Engineer: An exposed phenylalanine sits among the charged residues of this site. The target is a tetratricopeptide repeat-containing protein from Lachnospiraceae, and the binder is a nanobody.

Target: MNIDIPEMLIRAQELQKGGDYTYSRKLYKEFFECNDTHPLRFKALFEVADNYYHAKNYKSAKHGYEDFLEYCSVQEDVTEQESGWIDAYTKLANSRLKMIEQIVDKGKK

Starting nanobody: QVQLQESGGGLVQAGGSLRLSCAASGSVSGIRAMGWYRQAPGKQRELVAAISWIRRIEYANSVKGRFTISRDNAANTVYLQMNSLKPEDTAVYYCNVVHREPGGDDEDYWGQGTQVTVSS

Here is the predicted structure of the unmutated complex.
């Protein structure tokens, strides 16, 4: 089944590109909370964390990526399309977590 | 700041049911989890049920299968349906909200407490 991209997520993405990470993540968070079966809920949840990352709020970003990974680990009966989103964003989340670890370690030195 | 409005509770016979609700207002965008703890006289406060913003649900073993937590995200309200109540469920039930400001740590907010009394 094809998925139209909701206006709310288009707006959230535009805000992120424009550097308004606070309002962007609020829209992604709202979408995730109100759309518990939508295929793009995986993107929305990931982008909450990624907005914190781009804002250099690494503590909140780390928590967000960990929430994303936990959410994905307990999903059942996902579609093939959803599985693709999960795979792609899981790789990104793990990469971001490694980058955050390096940033934190460097700041200690 | 988060403000909590609790309702429900009361006196019920063993085997009966009650439904608790807790509505959050104020800085609701930072809410990470909502739920209930309970405290009986002479005992420590214990988790009863919680539901996170990513819909992860946790129950105390003593209530599994009898209690159900649910959340209305649009109303920022959480519900605890308590079925098959037992005298040992008698306690003050406290709504709990876990809140985090960006860049901050988790912070707990507590309701005033609602008495639940289950008689034989």
């Amino acid at each position: 089944m094809n998925i139209d991209i909701p206006e709310m997520l288009i707006r959230a993405q535009e805000l992120q590109k424009g550097g308004d990470y606070t309002y962007s993540r609020k829209l992604y968070k709202e979408f995730f909370e109100c759309n518990d079966t939508h295929p793009l809920r995986f993107k929305a949840l990931f982008e909450v964390a990624d907005n914190y990352y781009h804002a250099k709020n690494y503590k909140s970003a780390k928590h967000g990526y960990e929430d994303f990974l936990e959410y994905c680990s307990v999903q059942e009966d996902v579609t093939e399309q959803e599985s693709g989103w999960i795979d792609a964003y899981t790789k990104l989340a793990n990469s971001r977590l490694k980058m955050i670890e390096q940033i934190v370690d460097k700041g200690k030195k | 700041q988060v403000q909590l409005q609790e309702s429900g509770g009361g006196l019920v016979q063993a085997g009966g049911s009650l439904r608790l609700s807790c509505a959050a207002s104020g800085s609701v965008s930072g809410i990470r989890a909502m739920g209930w703890y309970r405290q009986a006289p002479g005992k420590q406060r214990e988790l009863v049920a919680a539901i996170s913003w990513i819909r992860r649900i946790e129950y105390a073993n003593s209530v599994k299968g009898r209690f159900t937590i649910s959340r209305d995200n649009a109303a920022n309200t959480v519900y605890l349906q308590m079925n098959s109540l037992k005298p040992e469920d008698t306690a003050v039930y406290y709504c709990n909200v876990v809140h985090r400001e960006p860049g901050g740590d988790d912070e707990d907010y507590w309701g005033q407490g609602t008495q639940v009394t289950v008689s034989s």

What surrounds that ring?

Analyst: The target's F32 forms a hydrophobic patch with L45, V48 and Y71. Elsewhere on this mostly helical surface are acidic E33, D67 and E70 and basic R25, K29 and K59. Every structure and outcome here is computed, and none is measured at the bench. Numbering runs sequentially along each chain, without an antibody scheme. Each variant is compared with the reference, the best design so far.

Engineer: What does W to K at position 53, in CDR2, do?

Analyst: It is predicted to be severely damaging. The tryptophan lies against the target's K29, F32, E33 and L45 and hydrogen-bonds to D67. With lysine, no reliable binding arrangement emerges, probably because a thin, charged chain cannot replace a broad ring on that patch.

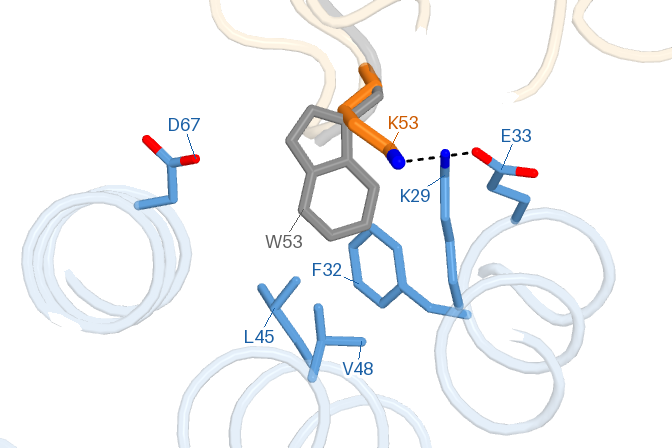
W to K at position 53 near target K29, F32, L45 and D67, with the old side chain gray, the new one orange and target residues blue. Here and below, any dashes link polar atoms that lie close in one sampled model; the text goes by what most predictions agree on, which may be fewer bonds.

Engineer: And W to D at position 53, with D to Y at position 105 in CDR3?

Analyst: That variant is a far poorer predicted binder. It gives up both the tryptophan and the salt bridge from binder D105 to target K59, and its placement is uncertain. Aspartate seems ill suited to a hydrophobic patch, though either edit could contribute.

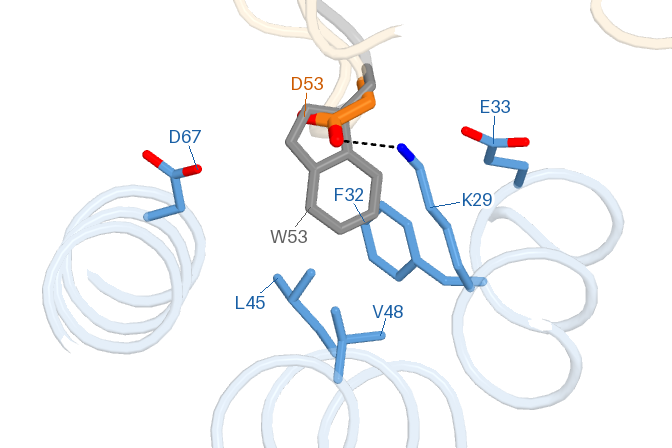
W to D at position 53, with target K29, F32, L45 and D67.

Engineer: How about S to G at position 29, in CDR1, with D to F at position 105?

Analyst: The pair is expected to reduce affinity. The serine only grazes target K29, whereas the aspartate pairs with target K59, so the lost charge is the likelier cause. The variant has no dependable docking geometry to check that against.

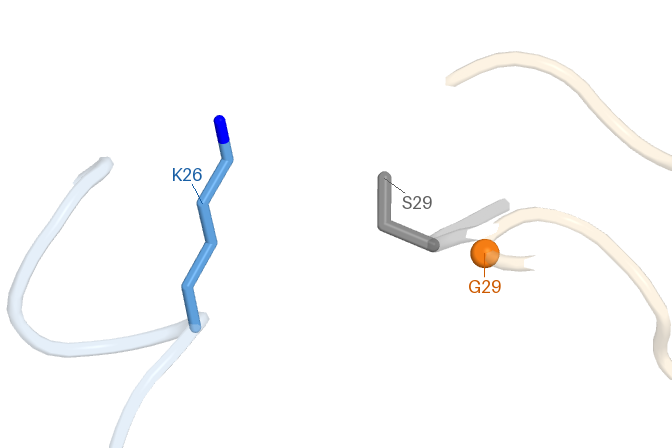
S to G at position 29, with target K26.

Engineer: What about D to M at position 105 alone?

Analyst: This variant is predicted to bind more weakly. Methionine offers target K59 no opposite charge, and the complex is again poorly defined. An edit here is enough to do harm by itself.

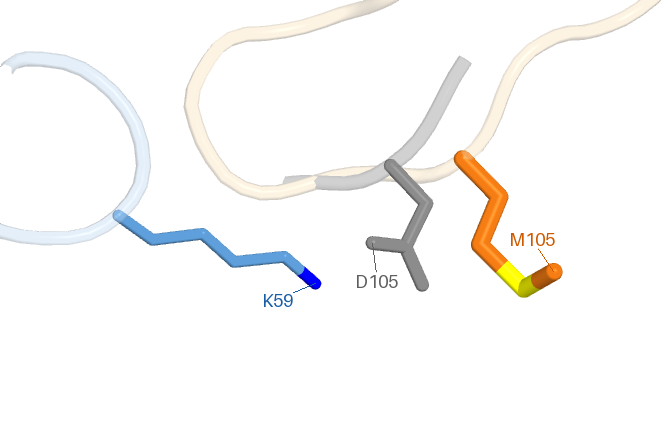
D to M at position 105, with target K59.

Engineer: Suppose we take R to K at position 56, in CDR2, and R to Q at position 100, in CDR3?

Analyst: Together they are predicted to be tolerated, with no real gain, so the reference stays. Lysine preserves the salt bridge to target E70. Glutamine trades arginine's hydrogen bond and packing at target H63 for hydrogen bonds to target Y52 and S60, perhaps an even exchange.

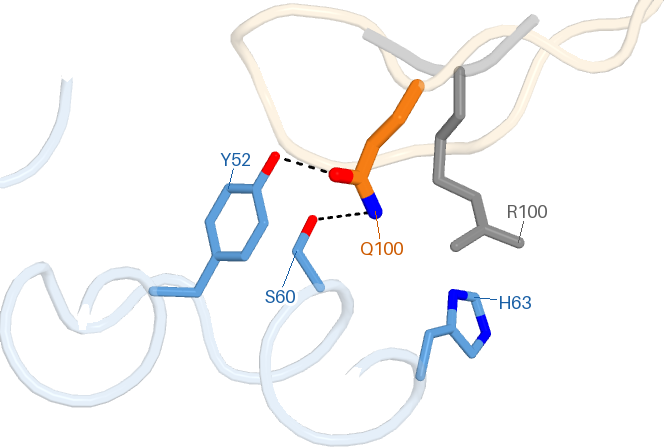
R to Q at position 100, with target Y52, S60 and H63.

Engineer: What happens with R to Y at position 55, in CDR2?

Analyst: The edit is predicted to be harmful. Arginine hydrogen-bonds to the backbone of target F32 and E33 and rests against F32 and D36. Tyrosine leaves the binder without a clear placement, possibly because a rigid ring cannot reproduce those bonds.

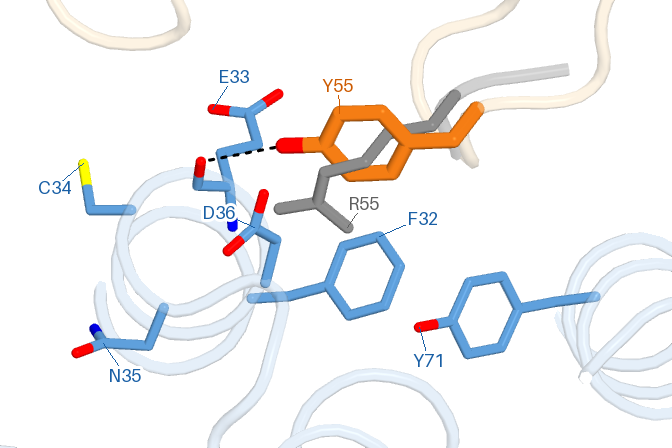
R to Y at position 55, with target F32, E33, D36 and Y71.

Engineer: And R to M at position 55?

Analyst: It too is expected to reduce affinity. Methionine is long and flexible but cannot donate side-chain hydrogen bonds to the target backbone, and the docking is again uncertain. Both substitutions suggest that arginine's charged, bond-donating tip matters.

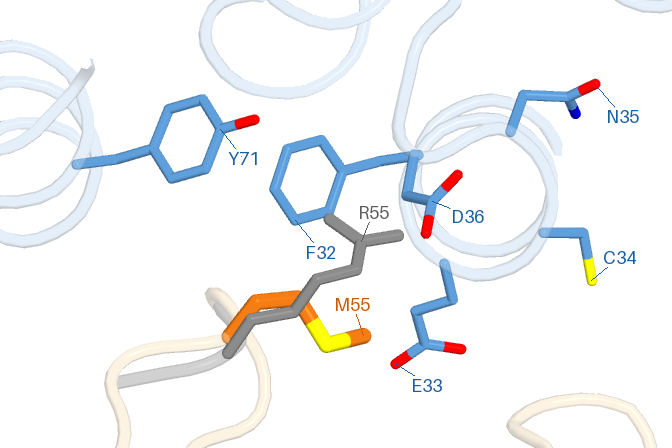
R to M at position 55, with target F32, E33, D36 and Y71.

Engineer: What does S to D at position 29 give?

Analyst: A better predicted binder, which becomes the reference. Serine skims target K29, and aspartate skims both K26 and K29. Such light contact explains little, although a negative charge near these lysines plausibly helps.

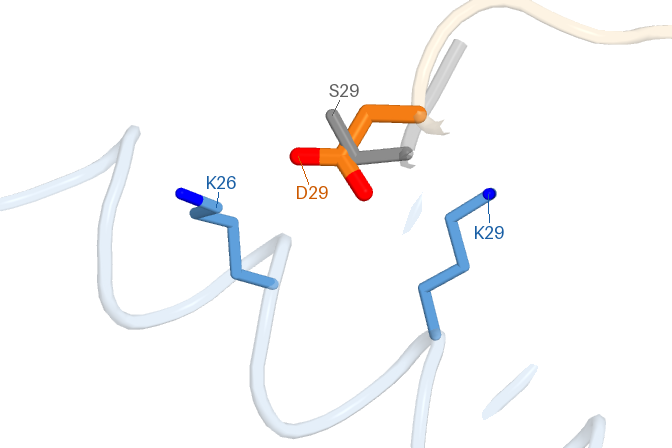
S to D at position 29, with target K26 and K29.

Engineer: How does P to D at position 102, in CDR3, fare?

Analyst: It is predicted to be advantageous and is carried forward alongside binder D29. Proline only brushes target Y52, N57 and S60. Aspartate forms a salt bridge with target R25, and both hydrogen-bonds to and rests against Y52, apparently using polar partners that proline cannot. In this new reference, binder D29 also makes salt bridges with target R25 and K29.

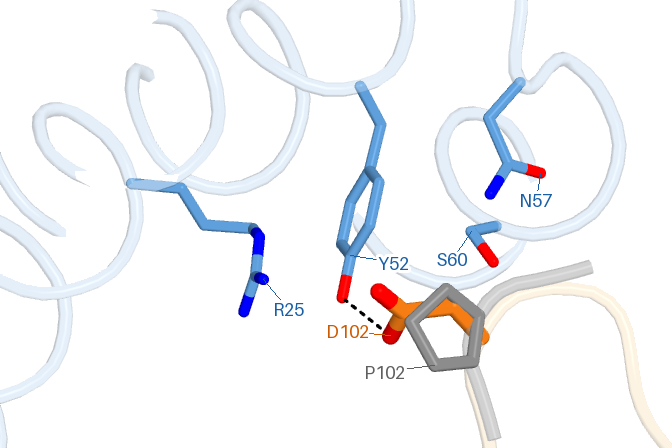
P to D at position 102, with target R25, Y52, N57 and S60.

Engineer: What about R to S at position 56 with D to Y at position 102?

Analyst: That combination is predicted to bind more weakly. Serine hardly reaches target E70, where arginine has a salt bridge. Tyrosine lies against target Y52 and N57 but forfeits the R25 bridge and the Y52 hydrogen bond. Binder D29 also loses its bridge to target K29, so no single loss can take the blame.

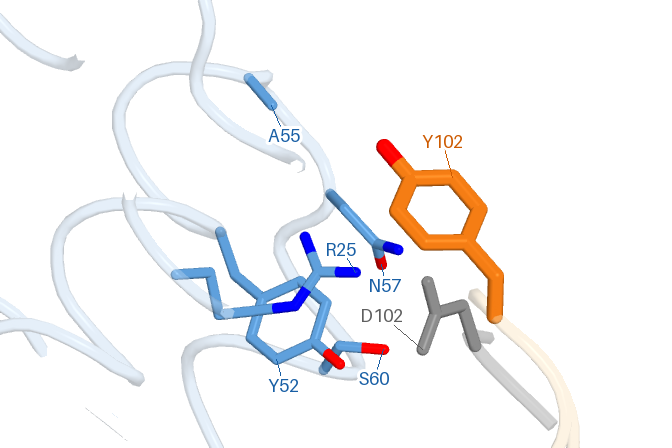
D to Y at position 102, with target R25, Y52, N57 and S60.

Engineer: And R to Y at position 56 alone?

Analyst: It is predicted to be damaging. The salt bridge with target E70 shrinks to a glancing contact, and binder D29 again loses its bridge to target K29. The ring seems to supply no packing in return.

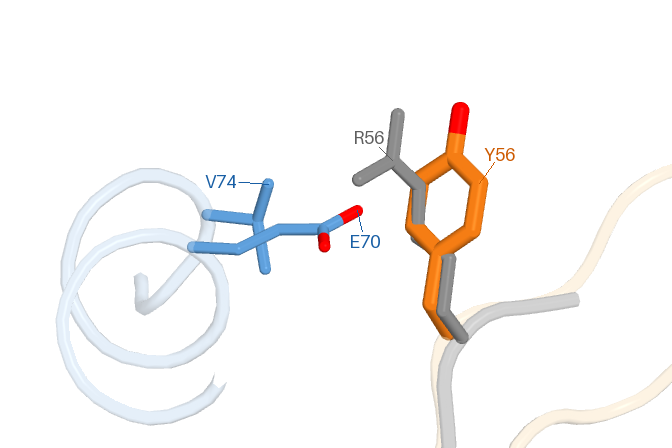
R to Y at position 56, with target E70 and V74.

Engineer: What does R to P at position 32, in CDR1, do?

Analyst: This gives a poorer predicted binder. Arginine's salt bridge to target D67 disappears, and the nanobody shifts, leaving proline against target S60. Binder G30, A33 and S52 gain contacts with target Y52, H63 and D67, respectively. However, binder W53 loses its hydrogen bond to D67, and binder D29 loses its salt bridges. Arginine may help fix the orientation, or proline may distort the loop.

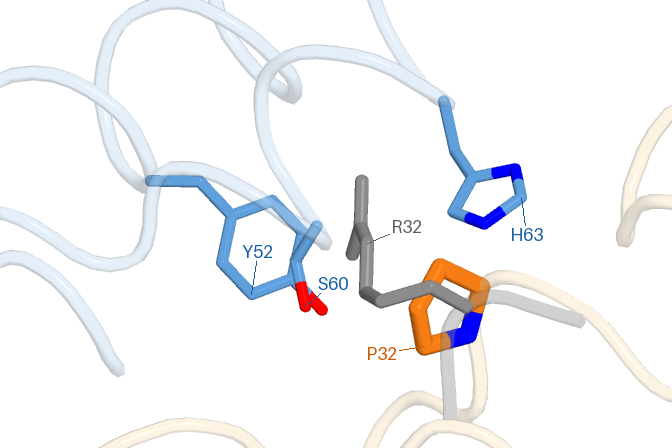
R to P at position 32, with the old binder laid onto the new pose near target Y52, S60 and H63.

Engineer: How about R to S at position 100?

Analyst: Affinity is expected to fall. Arginine leans on target H63, while serine makes no lasting contact. Since the earlier glutamine finds other partners, the position may need reach more than charge.

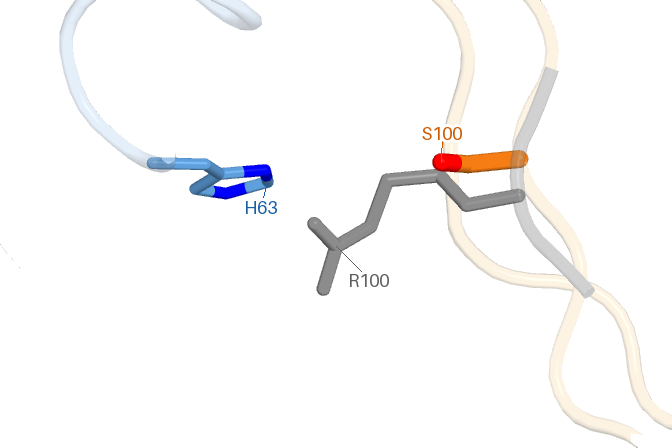
R to S at position 100, with target H63.

Engineer: What about D to L at position 102 with G to N at position 103, both in CDR3?

Analyst: The pair is predicted to be harmful. Leucine gives up the bonds to target R25 and Y52, making a backbone hydrogen bond to N57 instead. Asparagine loses glycine's backbone bond to target S60 and only skims K59. Binder D29 trades its bridge with target K29 for packing against K26. Lost charge and an altered loop could both contribute.

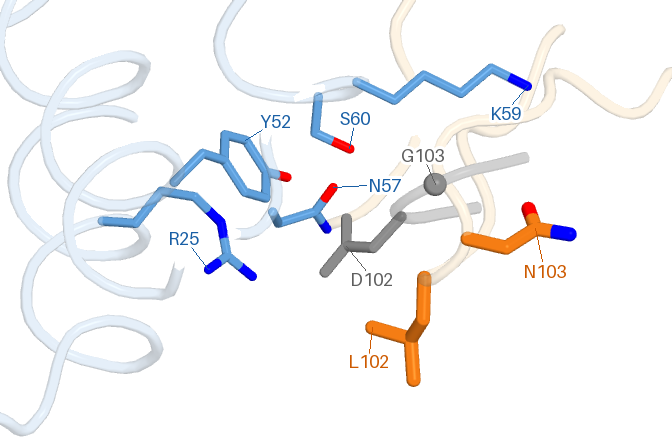
D to L at position 102 and G to N at position 103, with target R25, Y52, N57, K59 and S60.

Engineer: And D to L at position 105?

Analyst: That variant is predicted to bind more weakly. The salt bridge to target K59 goes, and leucine finds no stable partner. As with methionine, a hydrophobic side chain seems a poor match here.

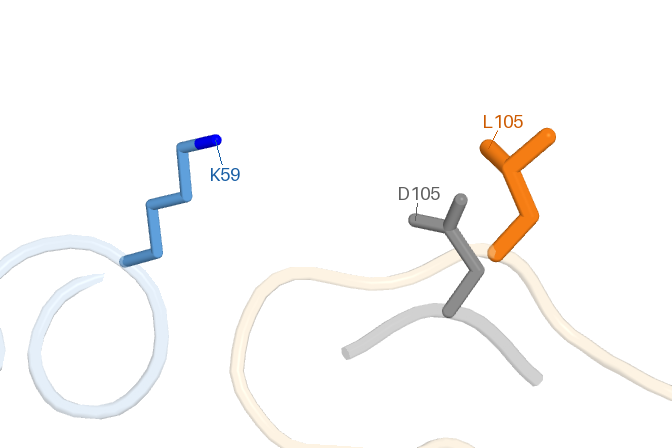
D to L at position 105, with target K59.

Engineer: What comes of R to I at position 56 with E to K at position 58, both in CDR2?

Analyst: The variant is predicted to bind more tightly and becomes the reference. Isoleucine replaces the salt bridge with packing against target E70 and V74, which neither serine nor tyrosine achieves. That may outweigh the loss of binder D29's bridge to target R25 and binder I54's contact with E70. Position 58 has no persistent contact before or after, but its charge reversal could act at a distance, so neither edit gets sole credit.

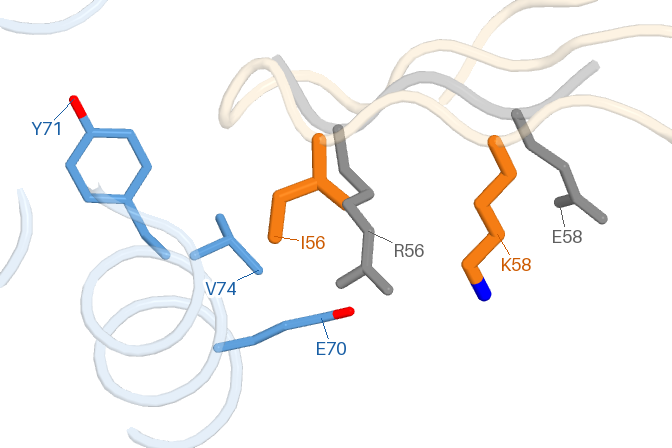
R to I at position 56 and E to K at position 58, with target E70, Y71 and V74.

Engineer: What about D to E at position 105?

Analyst: It is predicted to be harmless but no improvement, so aspartate stays. Glutamate does not hold the salt bridge to target K59, yet it avoids the penalty seen with methionine and leucine. Negative charge in this region may matter more than the specific bridge.

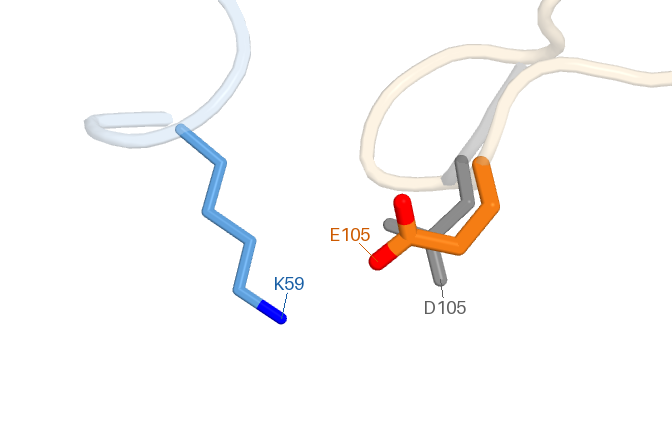
D to E at position 105, with target K59.

Engineer: Which design is best overall?

Analyst: The one carrying D29, I56, K58 and D102. It is a far better predicted binder than the start, though its modelled interface is only moderately certain.

Final nanobody: QVQLQESGGGLVQAGGSLRLSCAASGSVDGIRAMGWYRQAPGKQRELVAAISWIRIIKYANSVKGRFTISRDNAANTVYLQMNSLKPEDTAVYYCNVVHREDGGDDEDYWGQGTQVTVSS

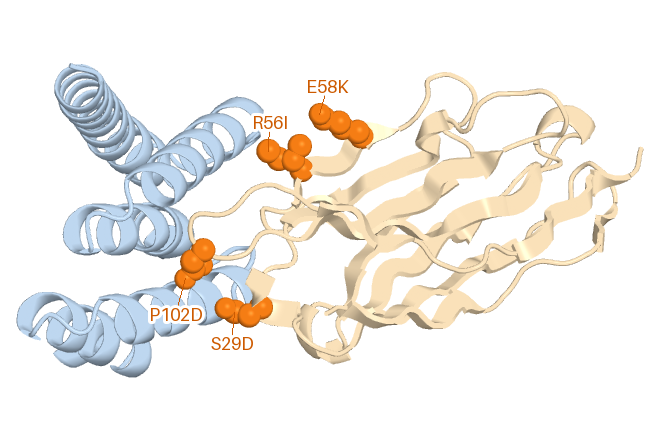
The final complex, with the target pale blue, the binder pale orange and side chains that differ from the start as orange spheres.

Engineer: So what does this target want from a binder?

Analyst: The predictions favor a hydrophobic center, with binder W53 and I54 covering target F32 and L45. Around it, they favor arginine at binder position 32 for target D67, and at 55 for the backbone of target F32. Binder N73, in the framework, bonds to the backbone of target E33, though neither it nor I54 is varied here.

On the basic side they favor acids: binder D102 for target R25 and Y52, aspartate or glutamate at 105 near target K59, and aspartate at 29 despite its inconsistent contacts. Binder position 100 appears to need a long polar side chain, and G103 supplies a backbone bond to target S60. At binder position 56, isoleucine against target E70 and V74 fares best, in company with K58.

The predictions argue against putting a charge at binder position 53, tyrosine or methionine at 55, tyrosine at 56, proline at 32, serine at 100, or a hydrophobic residue at 105. Replacing the acid at 102 also looks unfavorable, though that evidence comes partly from paired edits.